Q: The target is diadenosine tetraphosphate (Ap4A) hydrolase from Actinomycetes: MTPEPCPICAKHRGDGPLVGPVLHEDRLVVASLRADGPPGYAFVETRRHVGGLEDLTPDEAAALGRTTSGLARALAAVLPVERVHTFVAGLGVDHLHQHVYVRPRGTPADVPWWPPAPSALALDASTLAVRLRAQLS

The starting antibody Fv is: VH: QVQLVQSGAEVKKPGASVKVSCKASGYTFTEHSLHWVRQAPGQGLEWMGRIDPKDGGTKYAPRLQDRVTMTRDTSTSTVYMELSSLRSEDTAVYYCARLGNLYEYGMDYWGQGTTVTVSS VL: DVVMTQSPLSLPVTLGQPASISCKSSQSLVKGGVYAAINWFQQRPGQSPRRLIYENVKRDSGVPDRFSGSGSGTDFTLKISRVEAEDVGVYYCMQVGPDPYTFGQGTRLEIK

Backbone model:
């Protein structure tokens, strides 16, 4: 019996499309930009098919946190960041993935934290990825 | 050192089948999909499909899906591509190629190619 | 299927001069949650393809810095700043996104 298809598992094996440039890849986690999202919108995913935060091993929780913190630092170094937001929902895809995205400096106080506002910045994902990877290494 | 070593040239008659092998070494076989790409004489590259070595799952180009079968043997780190009901148009060099890691996505290593000639 | 269209198909170039190869996709390669990375390949006569560029712009290991890639969306370009005799061959772009993966028709680069 084959397991139910998981698009994140398949992607991690190279058996499905990317969602954007990969920023970080190690044994426990993968971080990538969302190419069709606002500048600086990223995902941090577990390698293992984990359904929720409650099922992480201590090492996976540490890797997720370390990677998210490093990514937030990289975003703040490259973009005009007021705040880096993050959340886990998991209602569509059952493979743990953490959303990471930017509230730009100067965003009016009455703009809600979610959904991210559209951005007029003309900074393509591949160029941003190069800059972010430089900060992460 | 990553290597993909393919089986030797084949001459076939129309209606026959051919099975080409691709032996991988220098990396963890189950961590990378293997793809087949062919090139008819004087023409460009055509993607035929891929196999996931971990579970044997396949995806085939729609033009070929009724005639192509890909399998793998994890004990020998080898992938096989079989094309049936051969026609003269199937005369080509057949390449296997590895899909790289997510950081360097795409076909990073290629086999040496296997010439398949279909003639009466 | 995503169609990748290269131009020119034949590119005679004088040694030491620049060369530019265009690759256009029939649809945006950033659409519906899918990101298609462009690879560029060089195929010398009688040889297997060799990857030059991945992720639209990144040079593969051992590729000279006279090669560069650019572009996003539907329009992608491979440039050679100063063509050398060893650059003779056929160049292909490929999208690595939705199935099936598709190649451009190839651009044959020759020395005048």

A: All structures and binding effects here come from computation rather than experiment.

Q: Numbering each chain sequentially, what does light p.Tyr35Ile do?

A: The tyrosine, in CDR-L1, lies against target Leu18, Val19, Gly20, Pro21 and Ala35, and hydrogen-bonds to Ser126 and the Leu18 backbone. Predicted affinity is lower. The mutant has no reliable pose, but isoleucine probably cannot cover as much surface.

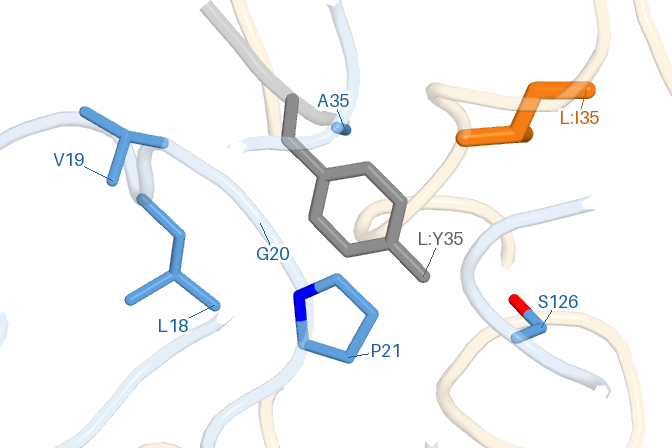
Light p.Tyr35Ile, old side chain gray and new orange, with target Leu18 to Pro21, Ala35 and Ser126 in blue. Each close-up shows one of several predicted models, with close polar atoms joined by dashes; the text follows the consensus of the predictions, so the two can differ.

Q: And light p.Gly97Met?

A: This CDR-L3 glycine just grazes target Pro17. The substitution is predicted to be damaging. The new contacts are uncertain, though methionine may crowd the target loop.

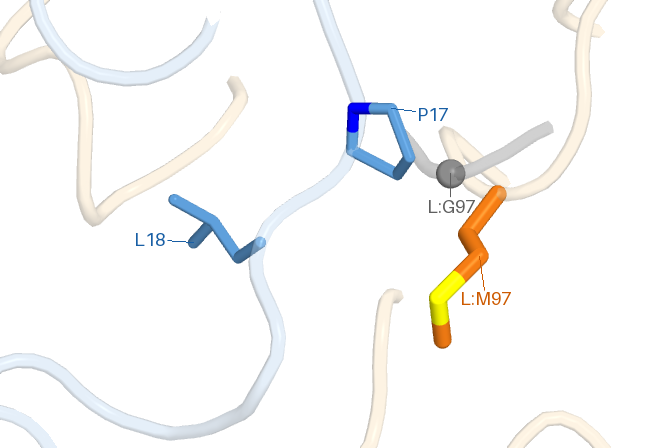
Light p.Gly97Met beside target Pro17 and Leu18.

Q: What about heavy p.Tyr105Arg + light p.Lys58Phe?

A: Heavy Tyr105, in CDR-H3, touches target Gly14 and Leu18 and hydrogen-bonds to the Gly16 backbone. Light Lys58, in CDR-L2, sits near target Arg133, another positive charge. The pair is predicted to bind worse. No dependable structure emerges, and neither substitution can be blamed alone.

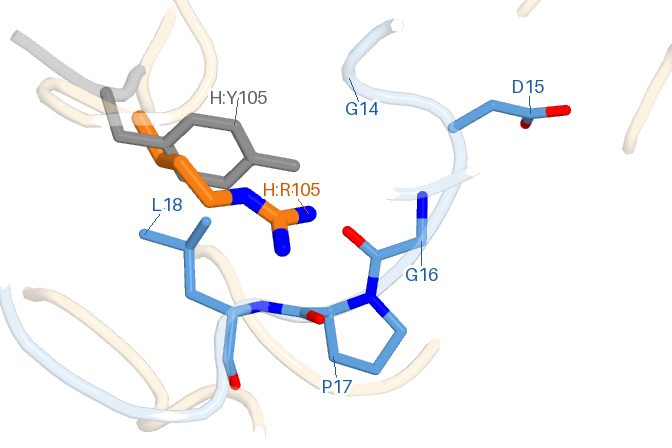
Heavy p.Tyr105Arg with target Gly14 to Leu18.

Q: Heavy p.Asp52Asn + light p.Asn56Glu?

A: Heavy Asp52, in CDR-H2, forms a salt bridge with target Arg13 near Asp15, while light Asn56 hydrogen-bonds to target Ser126. Predicted affinity is lower. Losing either interaction might matter, but the pose is too uncertain to tell.

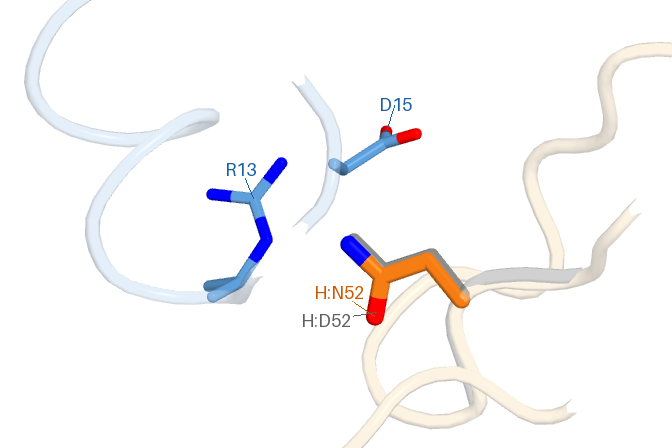
Heavy p.Asp52Asn with target Arg13 and Asp15.

Q: How does heavy p.Tyr103Arg fare?

A: This CDR-H3 tyrosine rests on target Arg133, and its backbone hydrogen-bonds to target Glu25. The mutant is predicted to bind far better and becomes the best design so far. Arginine keeps that bond and lies against target Val22 and Glu25. Heavy Ser33 gains a backbone bond to target Arg13, while light Asn56 loses its hydrogen bond. Fitting against acidic Glu25 probably outweighs repulsion from nearby Arg133.

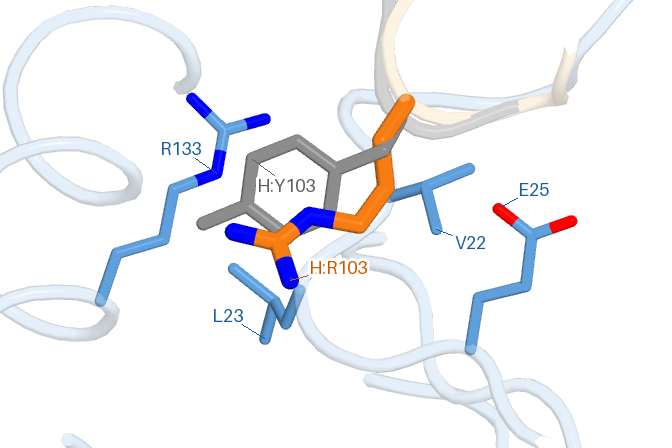
Heavy p.Tyr103Arg among target Val22, Leu23, Glu25 and Arg133.

Q: On that background, light p.Tyr35Met?

A: The tyrosine still spans target Leu18 to Pro21, Ala35 and Ser126. Predicted affinity is far lower. Methionine keeps the backbone bond but gives up packing against Leu18 and Val19 and the bond to Ser126, suggesting that a flexible chain cannot replace the broad ring.

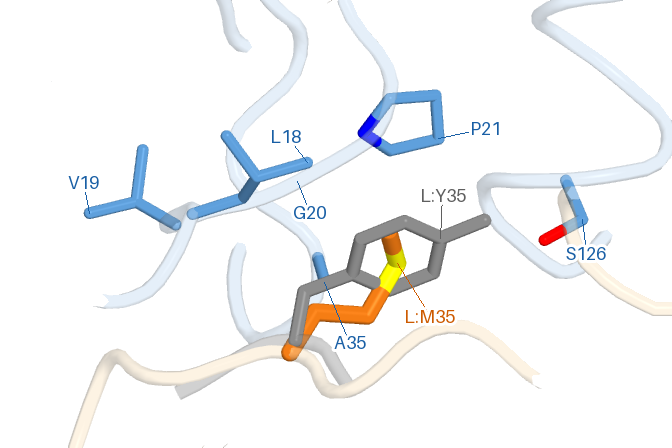
Light p.Tyr35Met with target Leu18 to Pro21, Ala35 and Ser126.

Q: And light p.Tyr35Ile on this background?

A: The same tyrosine contacts are at stake, and the substitution is predicted to be severely damaging. The complex cannot be modelled confidently; the missing ring is again a plausible cause.

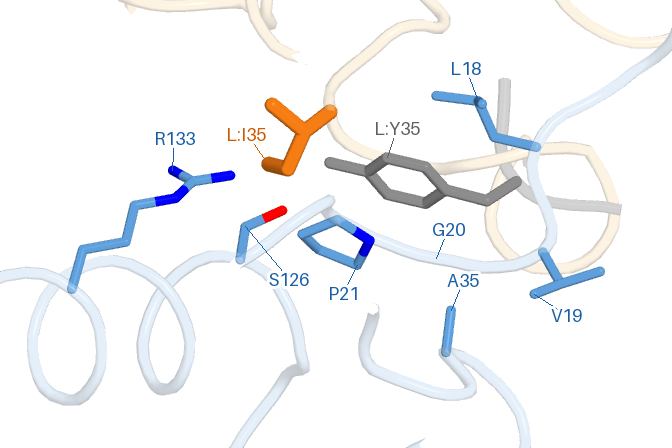
Light p.Tyr35Ile near target Leu18 to Pro21, Ser126 and Arg133.

Q: What about heavy p.Tyr105Arg by itself?

A: The tyrosine contacts target Gly14, Gly16 and Leu18. Predicted affinity is higher, making this the best design so far. Arginine stays against Leu18 and hydrogen-bonds to the target Lys11 backbone, perhaps because its long side chain suits that carbonyl. The earlier pair included light p.Lys58Phe and lacked heavy Arg103, so either difference could explain the contrast.

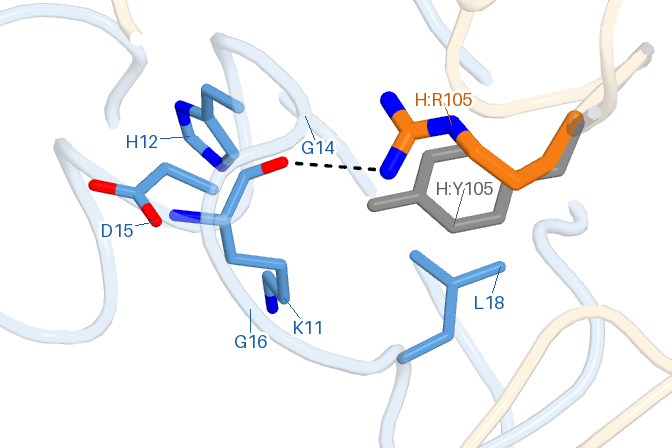
Heavy p.Tyr105Arg with target Lys11, Gly14, Gly16 and Leu18.

Q: Heavy p.Lys54Trp + heavy p.Leu102His?

A: The CDR-H2 lysine leans on target Arg13, and the CDR-H3 leucine nestles among target Lys11, His12, Val22, Glu25 and Val30. This mutant is predicted to bind far worse. Without a trustworthy pose, tryptophan's bulk and histidine's polarity both remain possible causes.

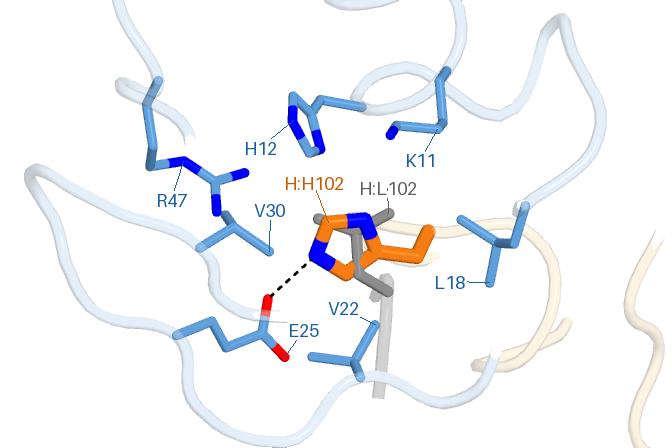
Heavy p.Leu102His among target Lys11, His12, Val22, Glu25 and Val30.

Q: What happens with heavy p.Ser33Thr + light p.Ala37Ser?

A: Heavy Ser33, in CDR-H1, hydrogen-bonds to the backbone of target Arg13 and Gly14; light Ala37 has no lasting target contact. The pair is predicted to be advantageous, and both substitutions join the best design so far. Threonine keeps the Arg13 bond and touches target Gly14 and Asp15, while light Ser37 makes no stable contact. The added methyl may improve packing, but neither substitution is assessed alone.

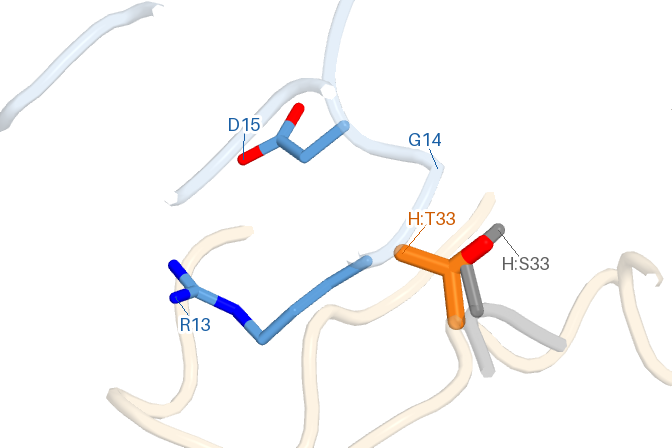
Heavy p.Ser33Thr beside target Arg13, Gly14 and Asp15.

Q: And heavy p.Leu102Tyr?

A: The leucine now contacts target Lys11, His12, Glu25 and Val30. Predicted affinity is much lower. Tyrosine meets target His12, Leu18 and Val22 instead, and heavy Thr33 and Arg103 lose their backbone bonds to the target. The ring seems too large to fit without disturbing its neighbours.

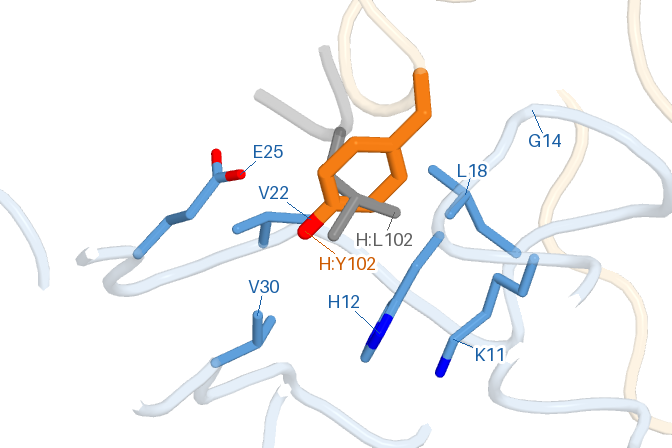
Heavy p.Leu102Tyr with target His12, Leu18, Val22, Glu25 and Val30.

Q: Heavy p.Asp52Gly + heavy p.Arg103Tyr?

A: The aspartate pairs with target Arg13, and the arginine lies against target Val22 and Glu25. Together the substitutions are predicted to be highly damaging. Glycine loses the salt bridge and heavy Thr33 loses its contacts, although tyrosine hydrogen-bonds to target His12 and Arg47. Both substitutions may weaken charge matching, but their shares cannot be separated.

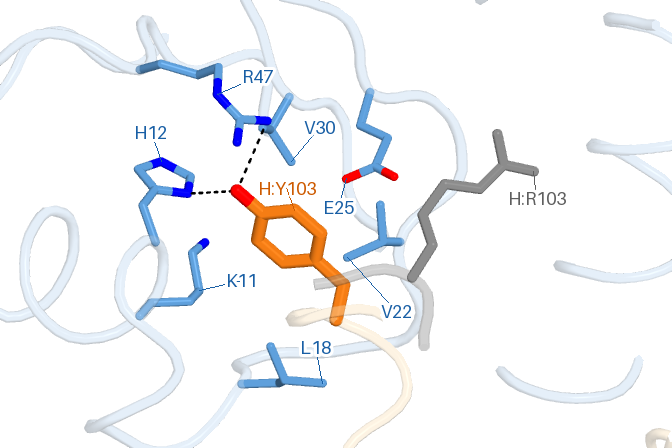
Heavy p.Arg103Tyr with target His12, Val22, Glu25, Val30 and Arg47.

Q: How about light p.Tyr35Asp?

A: The tyrosine covers target Leu18 to Pro21 and Ala35. The mutant is predicted to bind far worse. Aspartate makes no persistent contact, and the antibody shifts on the target. A short, charged side chain probably suits this nonpolar patch poorly.

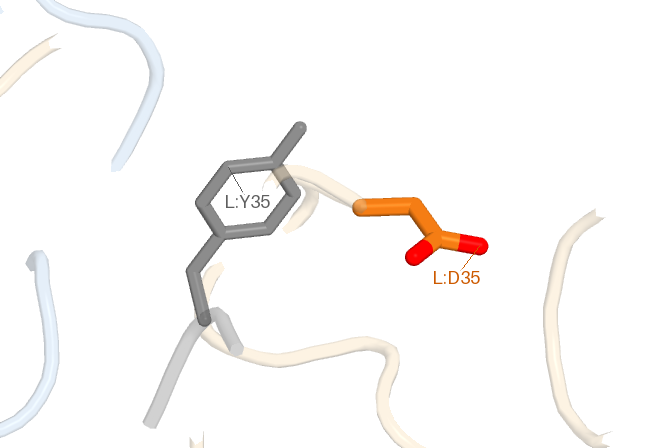
Close-up of light p.Tyr35Asp.

Q: And heavy p.Lys54Glu?

A: The lysine rests against target Arg13. The substitution is predicted to be tolerated, with little change, and is not carried forward. Glutamate also touches Arg13 without forming a salt bridge, so charge here may matter little.

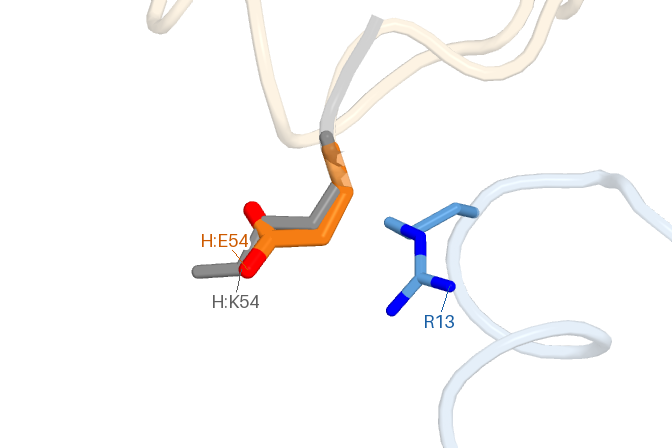
Heavy p.Lys54Glu beside target Arg13.

Q: Which design is best overall?

A: The one carrying heavy p.Ser33Thr + heavy p.Tyr103Arg + heavy p.Tyr105Arg + light p.Ala37Ser. Its interface is confidently modelled, and its predicted affinity is far higher than the starting design's.

Its sequence is: VH: QVQLVQSGAEVKKPGASVKVSCKASGYTFTEHTLHWVRQAPGQGLEWMGRIDPKDGGTKYAPRLQDRVTMTRDTSTSTVYMELSSLRSEDTAVYYCARLGNLRERGMDYWGQGTTVTVSS VL: DVVMTQSPLSLPVTLGQPASISCKSSQSLVKGGVYASINWFQQRPGQSPRRLIYENVKRDSGVPDRFSGSGSGTDFTLKISRVEAEDVGVYYCMQVGPDPYTFGQGTRLEIK

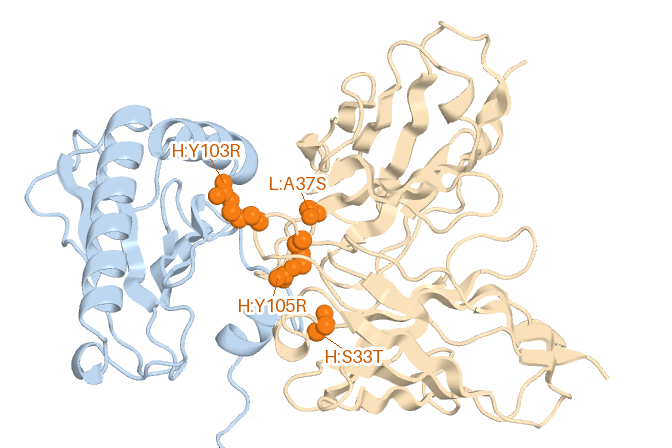
The whole complex, target pale blue and antibody pale orange, with side chains that differ from the start as orange spheres.

Q: What does this target want from a binder?

A: The predictions favor tyrosine at light 35, covering target Leu18 to Pro21, and a compact leucine at heavy 102, against target His12 and Val30. They favor arginine at heavy 103 beside target Glu25 and, with that present, at heavy 105, reaching the target Lys11 backbone. Heavy Asp52 and Arg50 supply opposite charges to target Arg13 and Asp15, and heavy Thr33, favored jointly with light Ser37, fits the same loop.

They disfavor isoleucine, methionine or aspartate at light 35, tyrosine at heavy 102 and methionine at light 97. Removing heavy Asp52 also looks risky, though that evidence comes only from paired substitutions.